# Shaping a minibinder for an Asgard oxidase family protein

Let's begin with an aspartate. It sits on a helix of our target, a pyridoxamine 5'-phosphate oxidase family protein from the Asgard group, near an acidic strand. Facing it is a 93-residue minibinder. Every structure and verdict on binding here comes from computation, not experiment.

Here is the target: MEISEETQKRLKSLFDSQLNAALATSKDGKPYCCLVSFFVTDDFRYLLFATKRARLKYEQMDANPSVALLIENTKNQPDDVTEAISVSVIGTAEDIEEPNKSVYADRLAERHPKLRQFVHSEDTAIMRVVIEKMYVVTNFESVDVVEP

And here is the starting binder: QVYPMKLGDILAALKKNEGLQLLNSKGLNIRIQDKNGKEFTRKASDHKESRALKEGLRKKSKIKSVTLDKNNIVRITLKSGTVYSFKAKSLNQ

Modelled complex:
Amino acid sequence: MEISEETQKRLKSLFDSQLNAALATSKDGKPYCCLVSFFVTDDFRYLLFATKRARLKYEQMDANPSVALLIENTKNQPDDVTEAISVSVIGTAEDIEEPNKSVYADRLAERHPKLRQFVHSEDTAIMRVVIEKMYVVTNFESVDVVEP
Amino acid sequence: QVYPMKLGDILAALKKNEGLQLLNSKGLNIRIQDKNGKEFTRKASDHKESRALKEGLRKKSKIKSVTLDKNNIVRITLKSGTVYSFKAKSLNQ
Repeated sequence: MEISEETQKRLKSLFDSQLNAALATSKDGKPYCCLVSFFVTDDFRYLLFATKRARLKYEQMDANPSVALLIENTKNQPDDVTEAISVSVIGTAEDIEEPNKSVYADRLAERHPKLRQFVHSEDTAIMRVVIEKMYVVTNFESVDVVEP
Repeated sequence: QVYPMKLGDILAALKKNEGLQLLNSKGLNIRIQDKNGKEFTRKASDHKESRALKEGLRKKSKIKSVTLDKNNIVRITLKSGTVYSFKAKSLNQ
């Protein structure tokens, strides 16, 4: 148990309350950033999201599977300095095939009911990010590094 | 144990509708399992090759043809009419 109970509670609370993450992908040194609907497994080992395979983010992950995701609860208000938490998730993205693809797609649909048709679409990839590191930032500049 | 798989062997298997199964992919690295459970890996040379091989493996029962022309363009054509194409650099690597 290398993660403090307080940090585990903060991570769980953030991941349970936030529906979208900012995903960063890159190819040939050129970054791209977009929003994805996600969930994180209870053991903090995997982050799941869906994308059409025709999208730029998928092409970039094919060329370079290293990704980052930012999850945060800021309200764009002055008290974010003391109240907000953000997490930078660093990992490697995998395109998951059956039989596990349907299991993850179902979990995404439970979390994001309005995306049910999207996550089950034929040309939709279920991406699994193997989480390598998380930077947990609180109180503006307090940083905890988590390696699950 | 995971063994490298040559492009030509994958294309031949797709053409014959042999029992290769796509397991996952990470970047250009594609993991494939044969009917005996033996695992192979293929590092695609670019996204076009990666996409074509993965779509061919996902939809192998729906493939109409797999062809290579004199300019080394591989075309995987589905019964629906969809075509995935890429330029092959070597069938033996």

That aspartate is target Asp62. The binder's second helix lies against it, while the binder's first strand pairs with the target strand carrying Asp95. We compare each candidate with the template, meaning the best design so far.

## p.Lys62Ser

This mutation is predicted to be neutral. Binder Lys62, in a loop, forms a salt bridge with target Glu122, whereas serine makes no lasting contact. The bridge seems dispensable, and the template stays.

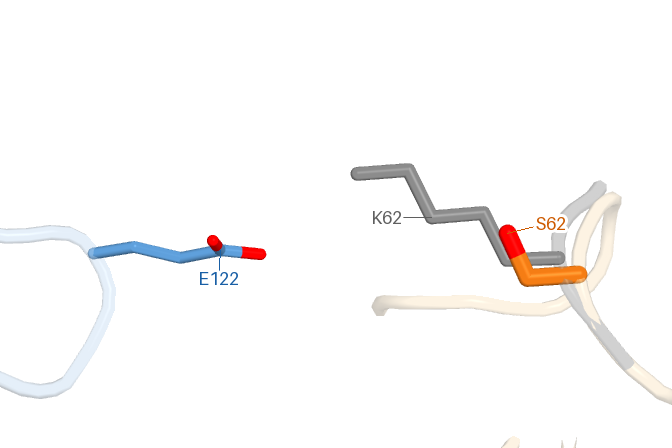
Here is p.Lys62Ser near target Glu122, with the old side chain gray, the new one orange and target residues blue. Throughout, dashed lines are the polar contacts of just the one model drawn; the discussion ignores those that don't recur across predictions.

## p.Arg51Ile

Predicted binding is essentially unchanged. From the second helix, binder Arg51 only grazes target Arg53, Ala54 and Asp62, and isoleucine merely brushes target Tyr58. Little is lost or gained, so we keep arginine.

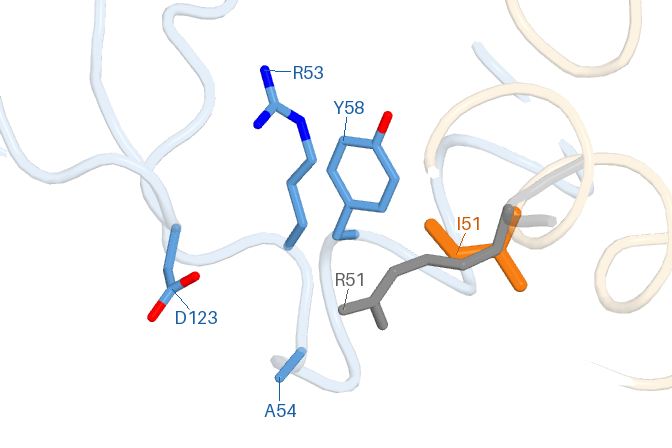
We see p.Arg51Ile with target Arg53, Ala54, Tyr58 and Asp123.

## p.Leu22Ser/p.Arg58Lys

This candidate ranks far lower, with no reliably predicted binding mode. In the template, binder Leu22 rests against target Glu97, while binder Arg58 lies against target Arg53 and forms salt bridges with Asp95 and Glu97. Serine offers less packing surface, and lysine keeps the charge without arginine's flat, hydrogen-bonding tip. Either could matter; both are discarded.

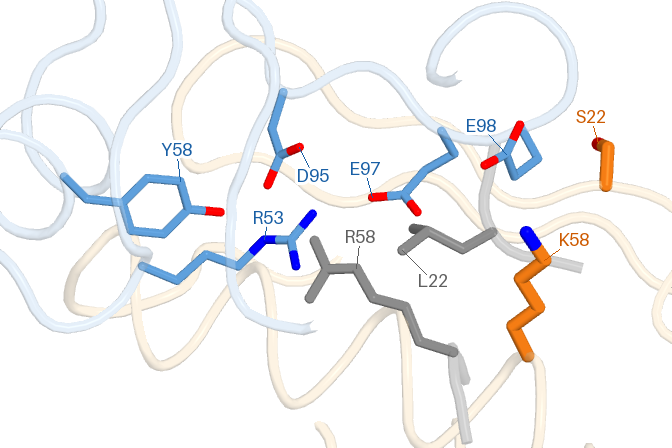
Overlaid on the template's pose, p.Leu22Ser/p.Arg58Lys appears with target Arg53, Asp95 and Glu97.

## p.Ser25Val

Here the mutation is predicted to be strongly deleterious, and the binder's placement becomes uncertain. Binder Ser25 pairs backbone to backbone with target Asp95. Valine normally suits strands, so perhaps its branched, nonpolar side chain fits poorly in these polar surroundings. Serine stays.

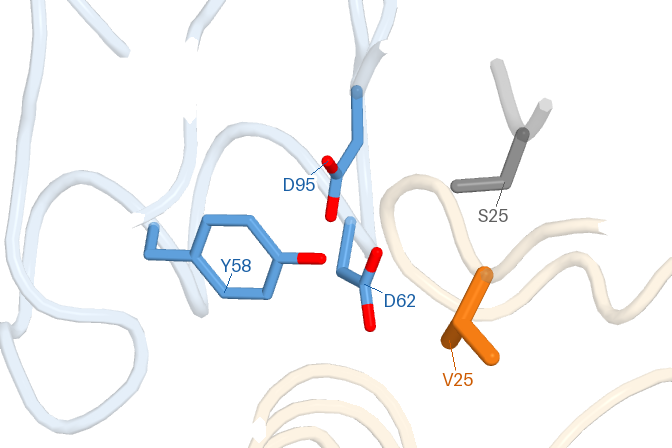
The template's pose frames p.Ser25Val with target Tyr58, Asp62 and Asp95.

## p.His47Val

This candidate comes out ahead in the prediction and becomes the template. Binder His47, on the second helix, packs against target Tyr58, Glu59 and Asp62 and hydrogen-bonds to Asp62. Valine instead touches target Ala63. A compact nonpolar group may let the helices settle together better, although the contacts alone would not suggest a gain.

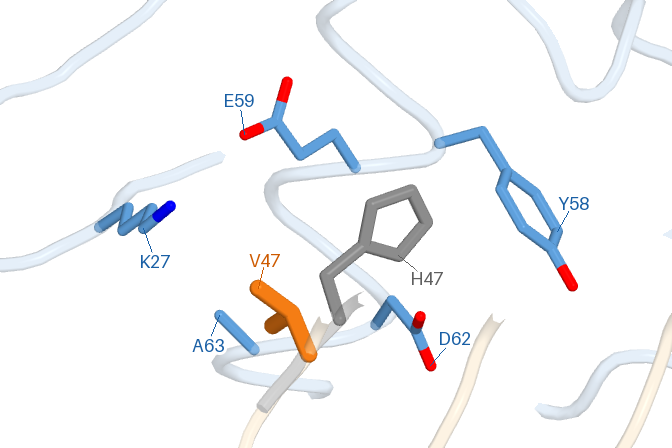
Around p.His47Val are target Tyr58, Glu59, Asp62 and Ala63.

## p.Ser25Ile/p.Ser50Tyr/p.Arg51Gln

The combination scores far below the template, without a dependable pose, and is dropped. Binder position 25 again receives a branched hydrophobe. On the helix, bulky tyrosine replaces binder Ser50, which hydrogen-bonds to target Asp62, and glutamine replaces binder Arg51, which now bonds to target Arg53's backbone. Crowding is plausible, but we cannot single out a cause.

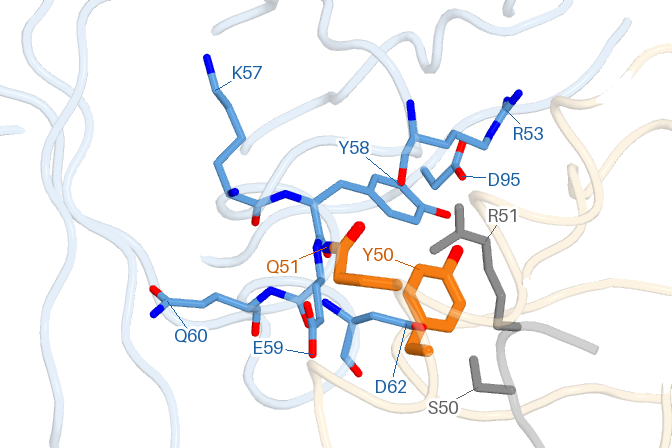
From this candidate, p.Ser50Tyr/p.Arg51Gln is overlaid on the template's pose near target Arg53, Tyr58 and Asp62.

## p.Gly27Asp/p.Arg51Asn/p.Glu55Lys

Predicted binding is sharply reduced, and no convincing pose emerges. Binder Gly27, in a loop, skims target Met61, Asp62 and Pro65; binder Glu55 lies near target Arg53. Both substitutions could bring like charges together, while asparagine may be too short for binder Arg51's bond to the target backbone. The template stands.

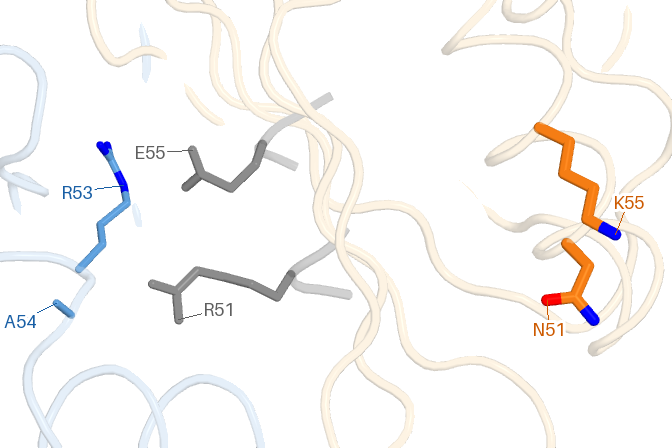
The p.Arg51Asn/p.Glu55Lys portion is placed on the template's pose beside target Arg53 and Ala54.

## p.Asn24Gly/p.Ser25Lys

This pair ranks higher and becomes our template. Binder Asn24 packs against target Ile96, whereas glycine only skims that strand. Binder Lys25 retains the backbone pairing with target Asp95 and reaches target Asp62, adding a salt bridge and a hydrogen bond to its backbone.

Elsewhere, binder Arg31 gains a salt bridge with target Glu94, while binder Ser50 loses its bond to target Asp62 and binder Arg58 its bridge to target Asp95. A long, positive side chain plausibly suits this acidic patch, but glycine may share the credit.

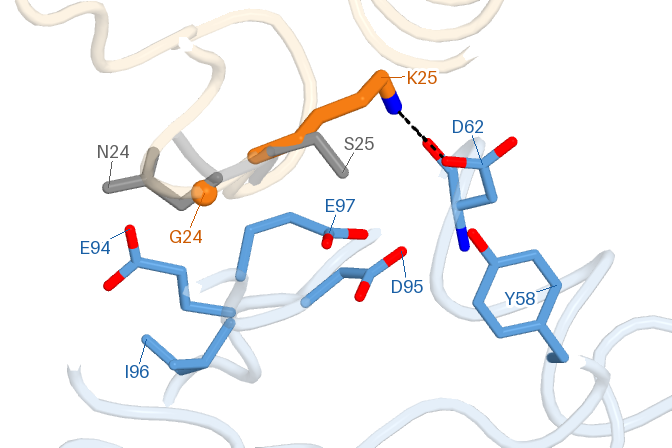
This view shows p.Asn24Gly/p.Ser25Lys with target Asp62, Asp95 and Ile96.

## p.Arg58Asp

The candidate falls far behind in the prediction, with no trustworthy pose. Binder Arg58 packs against target Arg53, despite their like charges, and forms a salt bridge with target Glu97. Aspartate is much shorter and would probably repel that glutamate. We retain arginine.

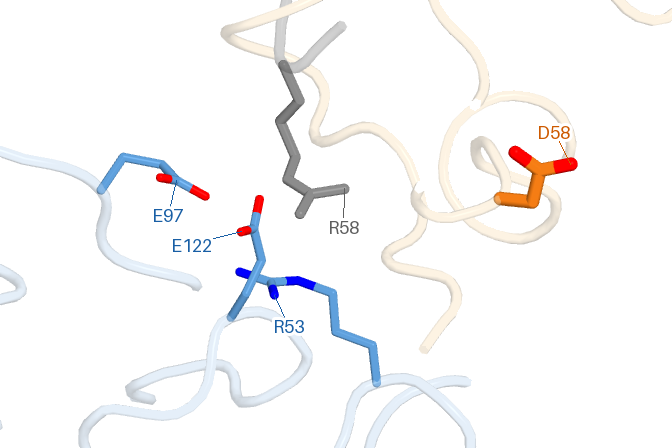
On the template's pose, p.Arg58Asp is drawn with target Arg53, Glu97 and Glu122.

## p.Lys25Ile/p.Arg58Leu

Together these are predicted to be highly deleterious, leaving the docking unresolved. Neither hydrophobe can replace the salt bridges from binder Lys25 to target Asp62 and binder Arg58 to target Glu97. Losing charge complementarity is a likely reason, and neither mutation is kept.

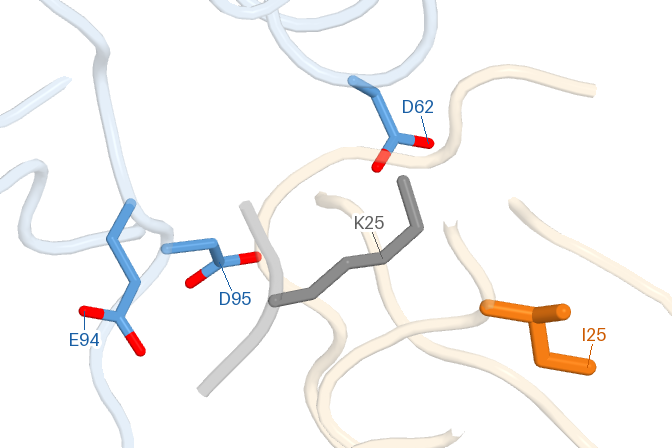
The p.Lys25Ile mutation is overlaid on the template's pose with target Asp62, Glu94 and Asp95.

## p.Leu23Met/p.Lys25Ile/p.Lys26Arg

This candidate ranks much lower, lacks a reliable pose and is set aside. Binder Leu23 pairs through its backbone with target Glu97, and binder Lys26 lies across target Pro65, Thr92, Ala93 and Glu94. Their replacements are fairly conservative, so suspicion falls on isoleucine at binder position 25, though it is not isolated here.

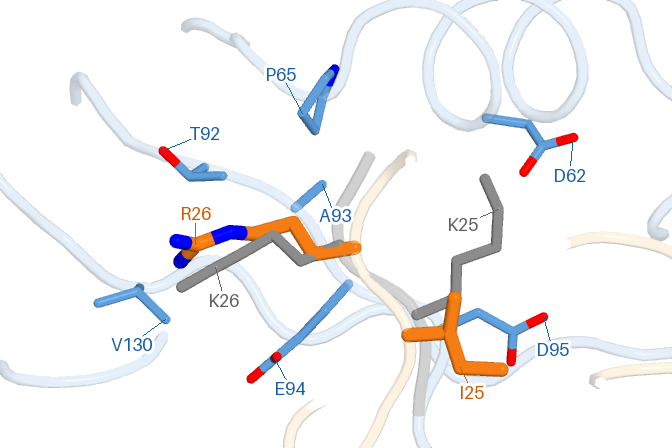
We see p.Lys25Ile/p.Lys26Arg among target Asp62, Pro65, Glu94 and Asp95.

## p.Ser61Glu

Predicted binding is greatly reduced. Yet neither serine nor glutamate at this binder loop position holds a contact with the target. Elsewhere, binder Lys54 and Arg58 approach the like charges of target Arg53 and Lys101, respectively, and binder Lys26 leaves target Ala93. These shifts don't readily explain so large a drop. We keep serine.

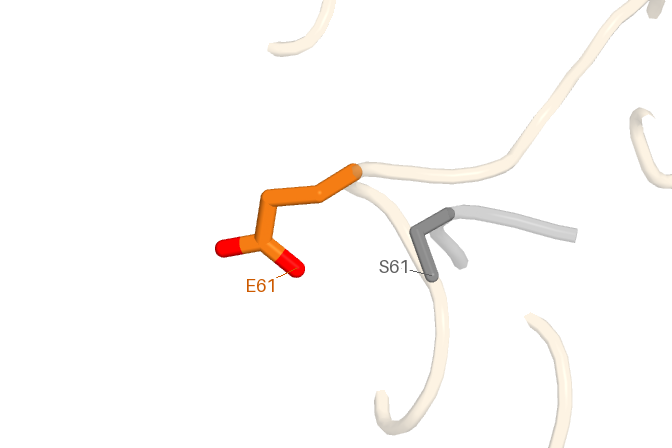
This is p.Ser61Glu, with no target residue near enough to draw.

## p.Lys25Gln/p.Arg31Lys

The pair scores well below the template, its placement uncertain, and is rejected. Glutamine at binder position 25 is polar but cannot form a salt bridge with target Asp62. On the binder's second strand, lysine preserves Arg31's charge but may reach target Glu94 less well. Either change could be responsible.

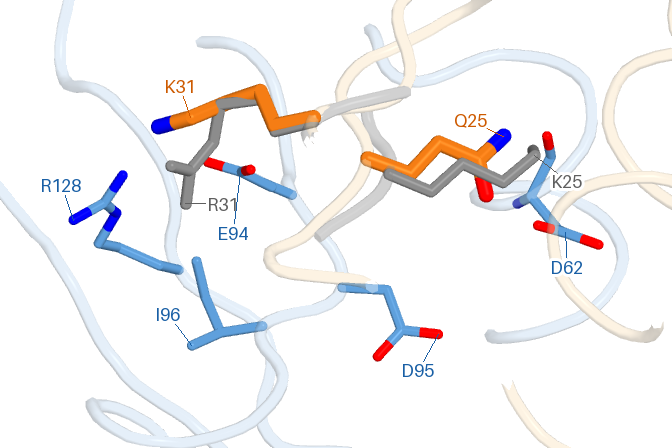
The template's pose holds p.Lys25Gln/p.Arg31Lys beside target Asp62, Glu94 and Arg128.

## p.Lys25His/p.Arg58Tyr

This candidate comes out far behind in the prediction, with no credible docking. Rings replace the flexible, positive binder side chains that reach target Asp62 and Glu97. Tyrosine and a mostly uncharged histidine would probably serve those carboxylates poorly, and the template remains.

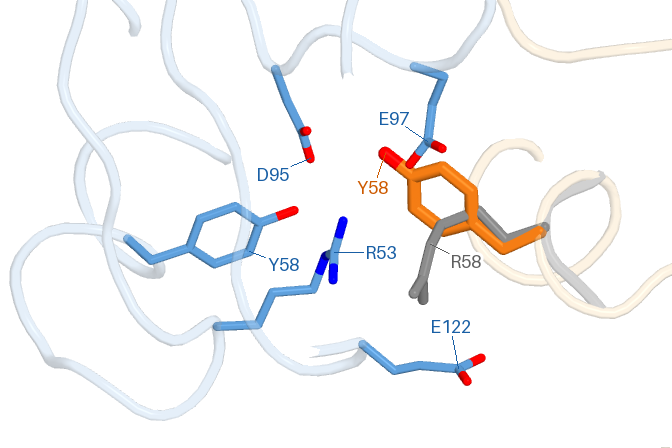
Overlaid on the template's pose, p.Arg58Tyr appears with target Arg53, Asp95 and Glu97.

## p.Lys54Phe

The mutation is predicted to be neutral. Binder Lys54, on the second helix, hydrogen-bonds to target Tyr58 and forms a salt bridge with Asp62. Phenylalanine instead packs against target Arg53 and Asp95, while binder Lys25 takes over the bond to Tyr58. This looks like an even trade, and we stay with the template.

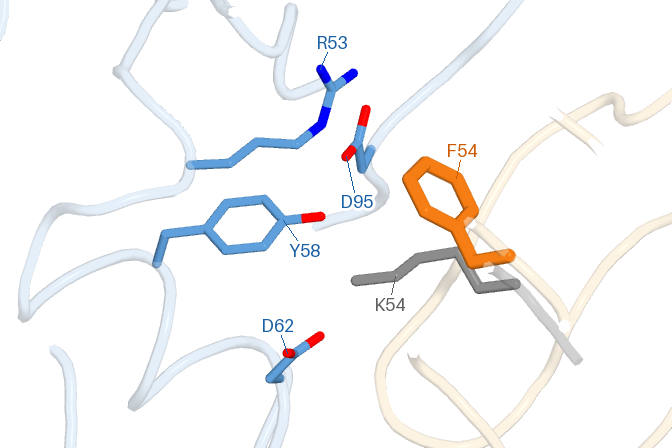
Here p.Lys54Phe sits among target Arg53, Tyr58, Asp62 and Asp95.

## p.Lys26Ser/p.Ile32Leu/p.Lys54Phe

Predicted binding is improved, and this candidate becomes the template. Binder Ser26 gives up lysine's broad packing but hydrogen-bonds to target Ala93's backbone and still touches Glu94. Binder Phe54 packs against target Arg53, Asp95 and now Glu97. Position 32, on the binder's second strand, has no steady target contact before or after.

Since phenylalanine alone is neutral, the gain presumably needs at least one companion mutation. Serine's hydrogen bond is an attractive explanation, but leucine could act through the binder's fold.

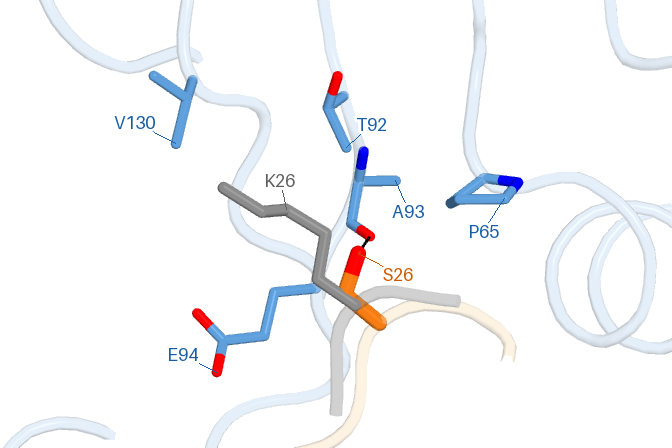
The p.Lys26Ser mutation is shown with target Pro65, Thr92, Ala93 and Glu94.

## What this target wants

The best design carries p.Asn24Gly/p.Ser25Lys/p.Lys26Ser/p.Ile32Leu/p.His47Val/p.Lys54Phe. It ranks far above the start, with a confidently predicted interface.

Its sequence is: QVYPMKLGDILAALKKNEGLQLLGKSGLNIRLQDKNGKEFTRKASDVKESRALFEGLRKKSKIKSVTLDKNNIVRITLKSGTVYSFKAKSLNQ

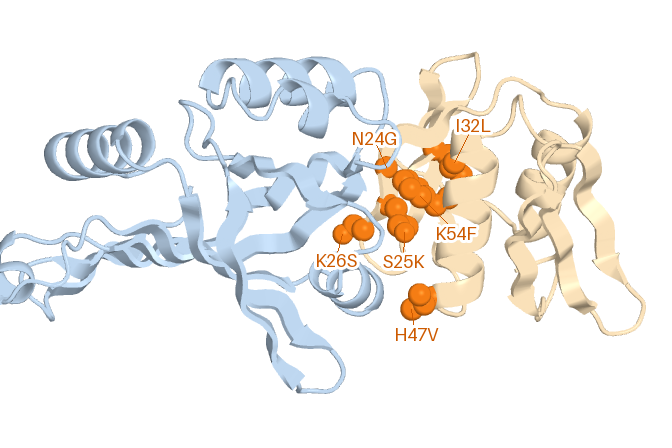
The final complex shows the target in pale blue, the binder in pale orange and the mutated side chains as orange spheres.

The predictions favor a binder strand paired with the target's own: binder Leu23 with target Glu97, and binder Lys25 with target Asp95. Alongside, binder Leu22 supplies packing, Gly24 stays minimal, and small, polar Ser26 bonds to target Ala93's backbone.

They also favor long, positive side chains around the acidic surface. Binder Lys25 reaches target Asp62, and binder Arg31 reaches target Glu94. Binder Arg58 ends up packing against target Arg53 and Glu97 without its salt bridges, so its shape may matter as well as its charge. Every candidate replacing it ranks far lower, although only aspartate is tested alone.

On the binder's helix, compact, nonpolar Val47 is favored against target Asp62 and Ala63. Position 54 accepts lysine or phenylalanine, and Arg51 and Lys62 appear replaceable, at least in the starting design.

Finally, the predictions argue against branched hydrophobes at binder position 25 and acidic residues at binder positions 58 and 61, the last of which matters without any steady contact with the target.